User: The target is a cyclic nucleotide-binding domain-containing protein from Roseicyclus sp.: MRKDDILGLNLDHYPRQSFGAGDVVLSDGSETDRMLVVIDGRLGIDRVSKPLGPGDIVKSIEFFGASHYAGEVRGRGPGQVAVLPRGAVRACLDAQGAMTWNLACALAIEAIAASKEHA

The starting minibinder is: SKEPGIRIIVIIASSVLPFASPEQVEEFKRLLLEGIDDEDFVEEMLRLIREGKTPEEIIEALKAR

Where does it sit?

Advisor: Its first two helices cover a mostly helical, nonpolar patch that includes target L7, I61, F64, L103, A104, L107 and A111, with acidic E110 alongside. Every structure and outcome here is computed, and none comes from an assay. Each candidate is compared with the parent, the best design so far.

User: True or false: I8L would cost the binder some predicted binding.

Advisor: True, binding is predicted to drop. In helix 1, binder I8 lies against target L7 and F64. Leucine keeps both and adds target L93, so the contacts don't explain the loss.

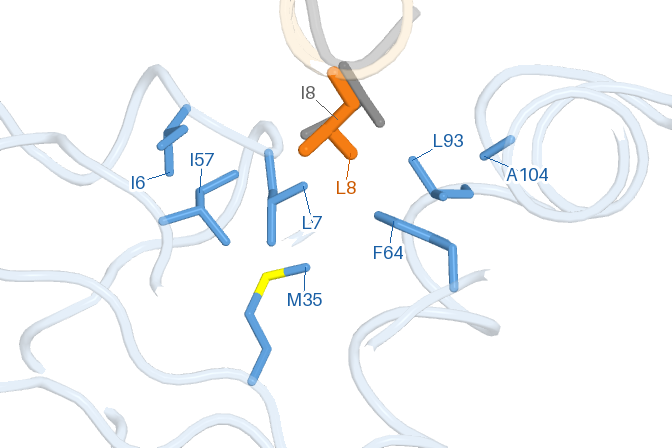
I8L is shown with the old side chain gray, the new one orange and target residues, including L7, F64 and L93, blue. Each close-up shows one of several predicted models, with close polar atoms joined by dashes; only those that persist from model to model count as bonds in the text.

User: Quick sanity check on F28M: gain, loss, or wash?

Advisor: A predicted wash, so the parent stays. The ring in helix 2 meets target L107, E110 and A111, while methionine reaches only L107. New contacts from binder F19 to target H118 and binder L32 to target L103 may compensate.

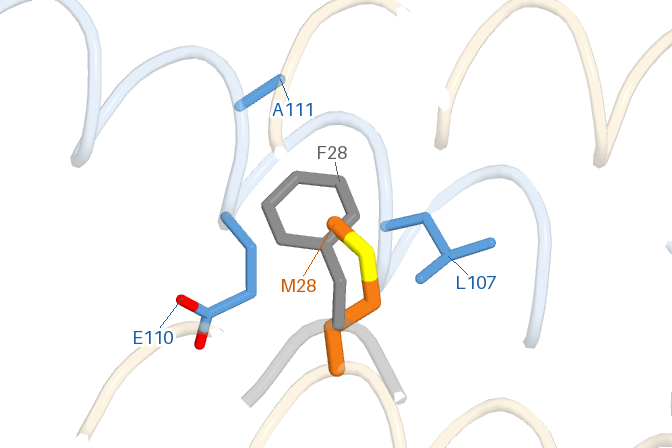
F28M is shown beside target L107, E110 and A111.

User: Does V16Y represent an improvement in predicted binding?

Advisor: Yes, a predicted improvement, and this candidate becomes the parent. Valine in helix 1 touches only target A111, whereas tyrosine also reaches A114. Alanines leave room for a large neighbor, and the ring plausibly covers more of that surface.

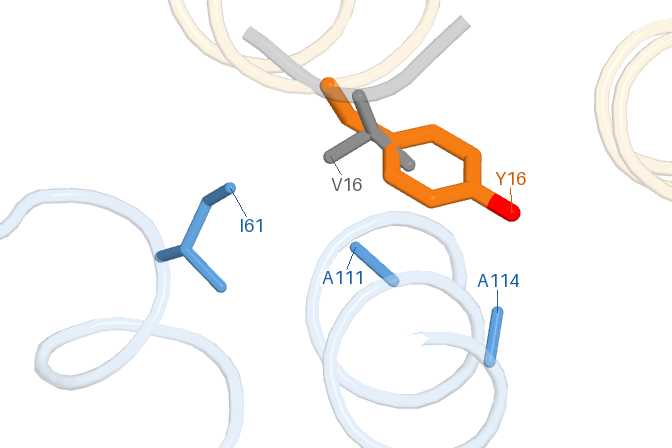
V16Y is shown with target I61, A111 and A114.

User: Can you tell me whether R7E/I8L/I36V damages the interface?

Advisor: Yes, predicted binding suffers badly. In the parent, binder R7 touches target I6, binder I8 meets target L7, F64 and L93, and binder I36, in a loop, meets target L103. The candidate cannot be placed reliably, and no single change can be blamed.

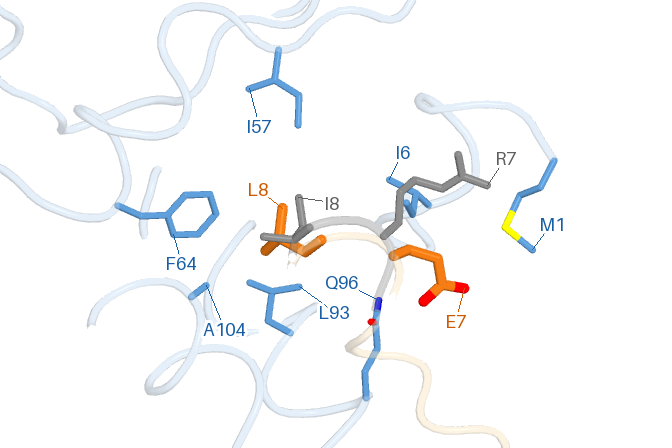
I8L and R7E are shown near target I6, F64, L93 and Q96.

User: Does Q24L/E27K/E56K sacrifice predicted binding strength?

Advisor: Yes, a great deal of predicted strength. In helix 2, binder L24 keeps the contact with target A114, and binder K27 turns a like-charge pairing with target E110 into a salt bridge. In helix 4, E56K loses target M1. The bridge looks favorable, yet the combination fares poorly, and the contacts don't settle why.

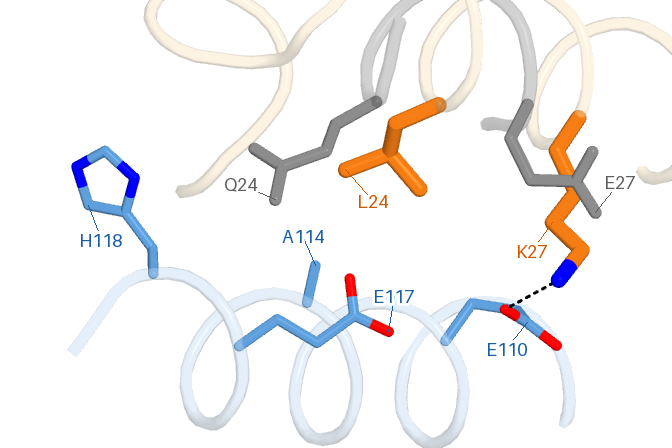
Q24L and E27K are shown with target E110, A114, E117 and H118.

User: What does I9Q do to the binder's computed affinity?

Advisor: It lowers computed affinity sharply. Binder I9, in helix 1, rests on target L103, A104 and L107. Glutamine hydrogen-bonds to the backbone of target T100 but loses A104. That bond probably cannot repay the cost of burying a polar amide among leucines.

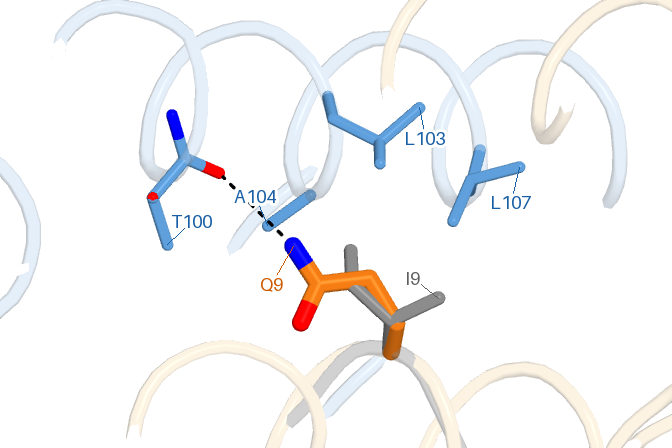
I9Q is shown among target T100, L103, A104 and L107.

User: True or false: R7E alone would cost some predicted binding.

Advisor: False; it gains predicted binding and joins V16Y in the parent. Arginine in helix 1 leans on target I6, while glutamate only grazes target L7 and Q96. The benefit may be indirect: binder G5 gains a backbone hydrogen bond to target T100, and binder I8 reaches target A104.

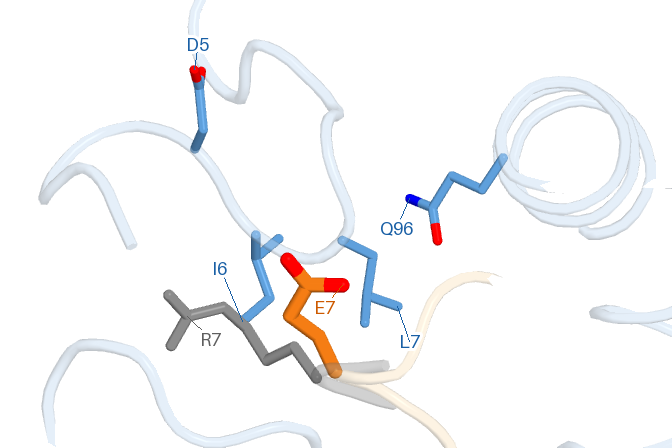
R7E is shown beside target D5, I6, L7 and Q96.

User: Quick check on I8L in this parent: gain, loss, or wash?

Advisor: A large predicted loss. Isoleucine fits among target L7, F64, L93 and A104, but with leucine no dependable binding arrangement emerges. This parent's fit may rely on where the side chain branches.

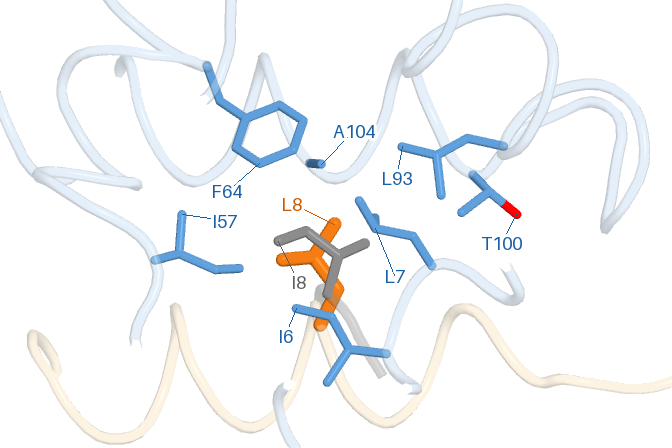
I8L is shown with target L7, F64, L93 and A104.

User: Is I8Y/E27T/L32M an improvement?

Advisor: No, a predicted regression. Binder Y8 hydrogen-bonds to the backbone of target L7 and adds I57, but loses A104. Binder T27 still touches target E110, now without like charges meeting, and binder M32 keeps target L107. The ring may be too bulky, though its effect isn't isolated.

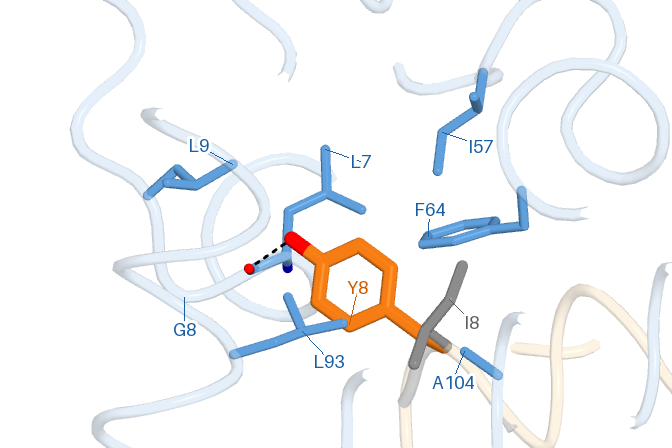
I8Y is shown among target L7, I57, F64, L93 and A104.

User: Would you be able to tell me whether Y16R damages the interface?

Advisor: Yes, binding is expected to suffer greatly. Arginine keeps target A111 but gives up A114. These alanines offer a charged group no partner, which probably makes it a poor substitute for the ring.

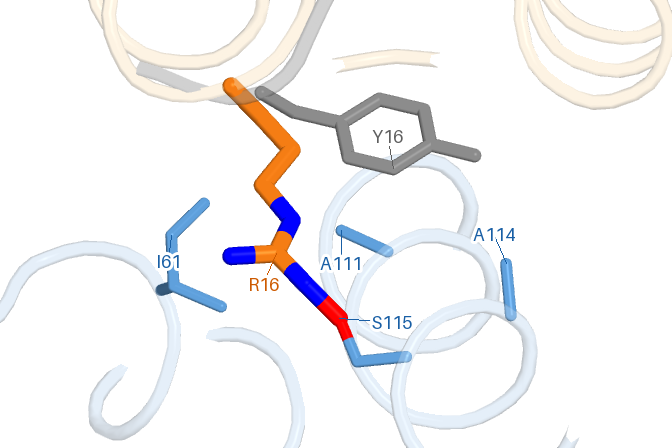
Y16R is shown near target I61, A111, A114 and S115.

User: Does P4A sacrifice modelled binding strength?

Advisor: Yes, modelled strength falls. Proline, early in helix 1, touches target T100, while alanine meets target L7 and Q96 instead. Both contacts gained elsewhere with R7E disappear, suggesting that proline helps position this end of the helix in this parent.

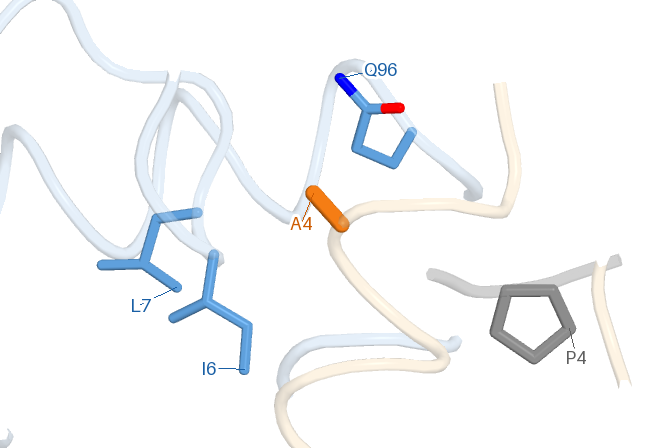
P4A is shown with target I6, L7 and Q96, with the old binder overlaid on the new pose.

User: What does I8L/Q24A/F28L do to predicted affinity?

Advisor: Predicted affinity falls steeply. The parent has binder I8 in the pocket around target F64, binder Q24 on target A114 and binder F28 on target L107. The candidate has no trustworthy placement. Altering both helices together may remove too much support, but I8L alone is already as disruptive.

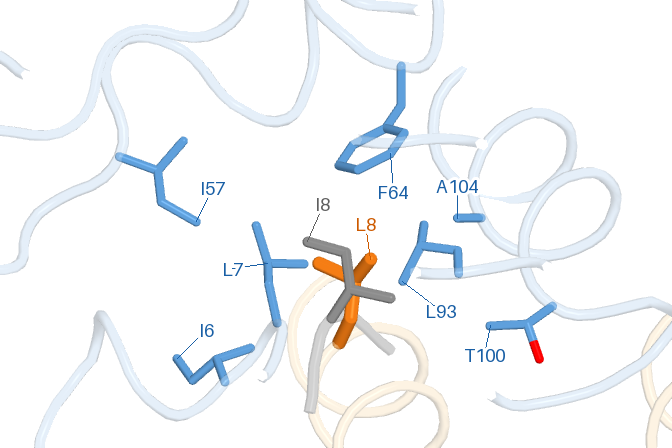
I8L is shown amid target L7, F64, L93 and A104.

User: True or false: I8L/I11E/L33E would cost some predicted binding.

Advisor: False; predicted binding improves, and all three changes enter the parent. Binder L8 keeps target L7 and F64 but releases L93 and A104. Binder I11 only skims target I57 and S60, while binder E11 has no lasting contact, nor does position 33 before or after.

The binder also shifts: its P4 now meets target L7, G8 and Q96, and its Q24 leaves target A114. Since I8L alone does harm, one or both glutamates may favor a placement that accommodates leucine.

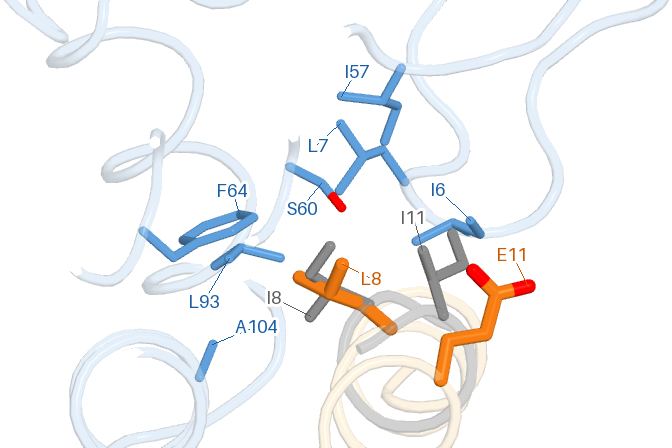
I8L and I11E are shown with target L7, I57, S60 and F64.

User: Sanity check on K2R/P4H/L8Q: gain, loss, or wash?

Advisor: A wash in the predictions, so the parent stands. Either residue at binder position 2 just brushes target Q96. Binder H4 trades target Q96 for D5, hydrogen-bonding to its backbone, and binder Q8 retains target L7 and F64. Position 8 may be more tolerant after the shift, or the new bond may offset a cost.

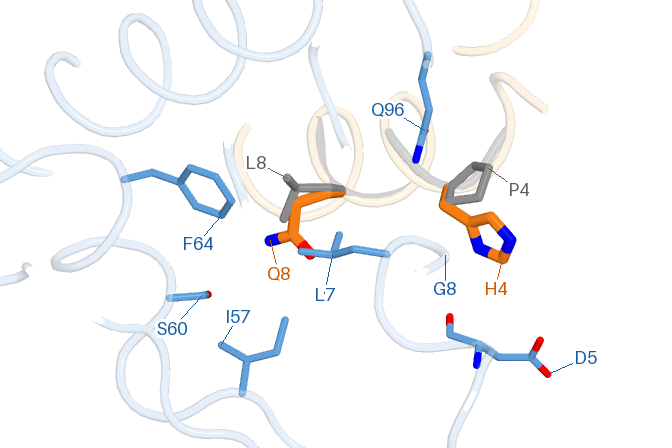
P4H and L8Q are shown near target D5, L7, G8 and F64.

User: Does I12P/A13V/I36L represent an improvement?

Advisor: No, a severe predicted regression, with no reliable placement. In the parent, binder I12 nestles among target I61, F64, A104, L107 and A108, binder A13 grazes target L107, and binder I36 meets target T100 and L103. Proline in mid-helix probably distorts helix 1 and empties that pocket, though the other changes may contribute.

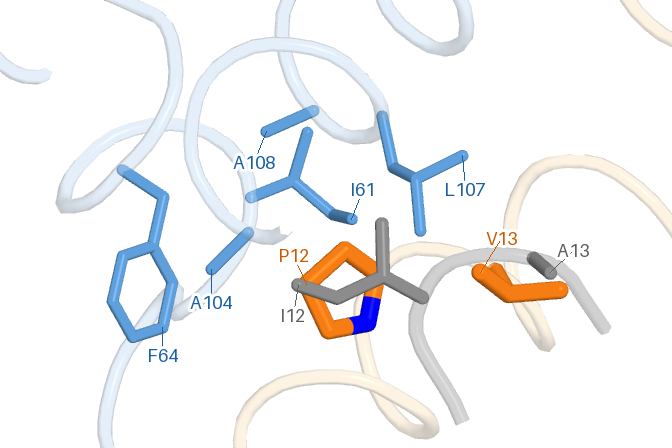
I12P and A13V are shown with target I61, F64, A104, L107 and A108.

User: Can you tell me whether Y16I damages the interface?

Advisor: No, predicted binding holds, though the parent keeps tyrosine. Isoleucine retains target E110 and A111 but loses A114, so that contact appears dispensable here. A new backbone hydrogen bond between binder I36 and target M99, and a contact from binder L46 to target L107, may make up the difference.

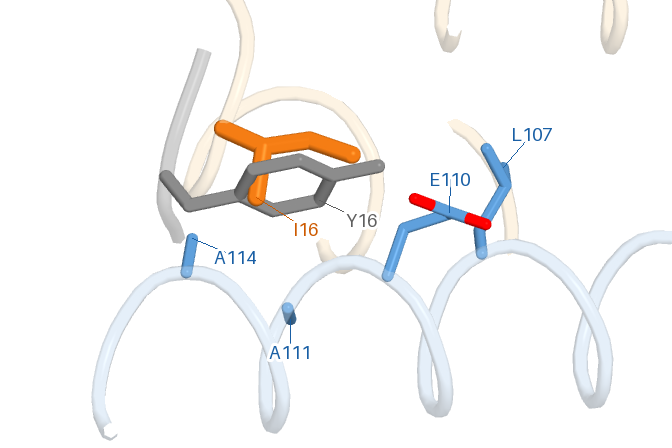
Y16I is shown beside target L107, E110, A111 and A114.

User: Does I12V/L32S/L46F sacrifice computed binding strength?

Advisor: Yes, computed strength drops heavily, and the candidate's position is uncertain. Valine shortens binder I12 in its pocket, serine replaces binder L32, which lightly touches target L103, and phenylalanine enlarges binder L46, which sits in helix 3 against target L103 and A106. An underfilled pocket, a loosened fold and crowding are all possible causes.

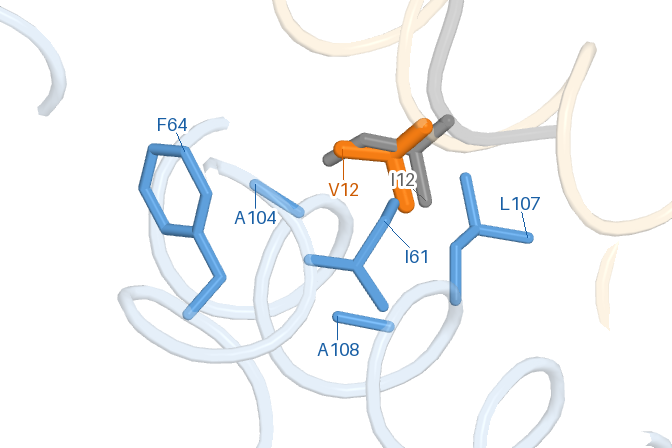
I12V is shown among target I61, F64, A104, L107 and A108.

User: What does L46M do to predicted affinity?

Advisor: Nothing meaningful; predicted affinity holds steady and the parent stays. Methionine keeps target L103 and A106 and adds L107, while binder E11 gains a salt bridge to target K3. A flexible nonpolar chain seems to serve about as well as leucine.

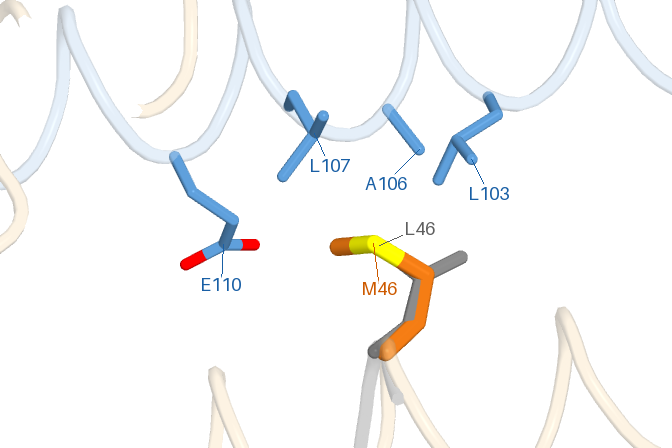
L46M is shown with target L103, A106, L107 and E110.

User: Which design comes out best overall?

Advisor: The one carrying R7E/I8L/I11E/V16Y/L33E, predicted to bind far better than the start, with a confidently modelled interface: SKEPGIELIVEIASSYLPFASPEQVEEFKRLLEEGIDDEDFVEEMLRLIREGKTPEEIIEALKAR

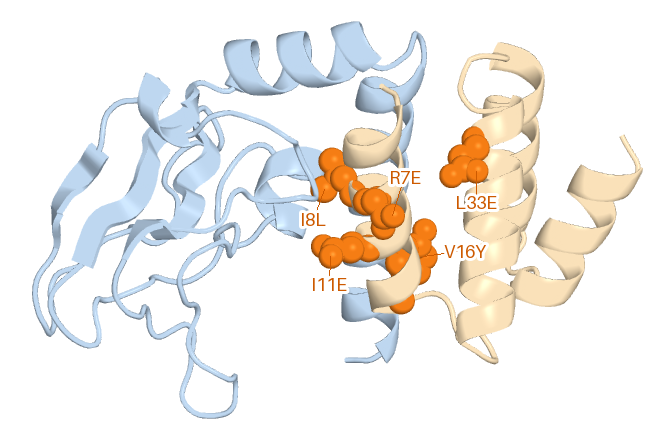
The whole final complex is shown with the target pale blue, the binder pale orange and side chains that differ from the start as orange spheres.

User: What does this target want from a binder?

Advisor: The predictions favor a largely nonpolar face on helix 1. That means aliphatic binder I9 against target T100, L103 and A104, binder I12 filling the pocket by target I61 and F64, and tyrosine or isoleucine at binder position 16 over target A111. Binder position 8 covers target L7 and F64, with leucine favored only alongside I11E/L33E. Glutamate suits binder position 7 and, in that combination, 11 and 33, despite little direct contact.

Binder P4 and G5 hold the start of the helix near target Q96. In the final placement, the loop and helix 3 take over from helix 2: nonpolar binder I36, V42, M45 and L46 surround target L103, binder D37 hydrogen-bonds to the backbone of target A98, and binder R50 forms a salt bridge with target E110.

On the binder, the predictions disfavor glutamine at 9, arginine at 16 and alanine at 4, as well as combinations that put proline or valine at 12. They also show that an added hydrogen bond or salt bridge is no guarantee of a gain, and that a change's value depends on the changes that accompany it.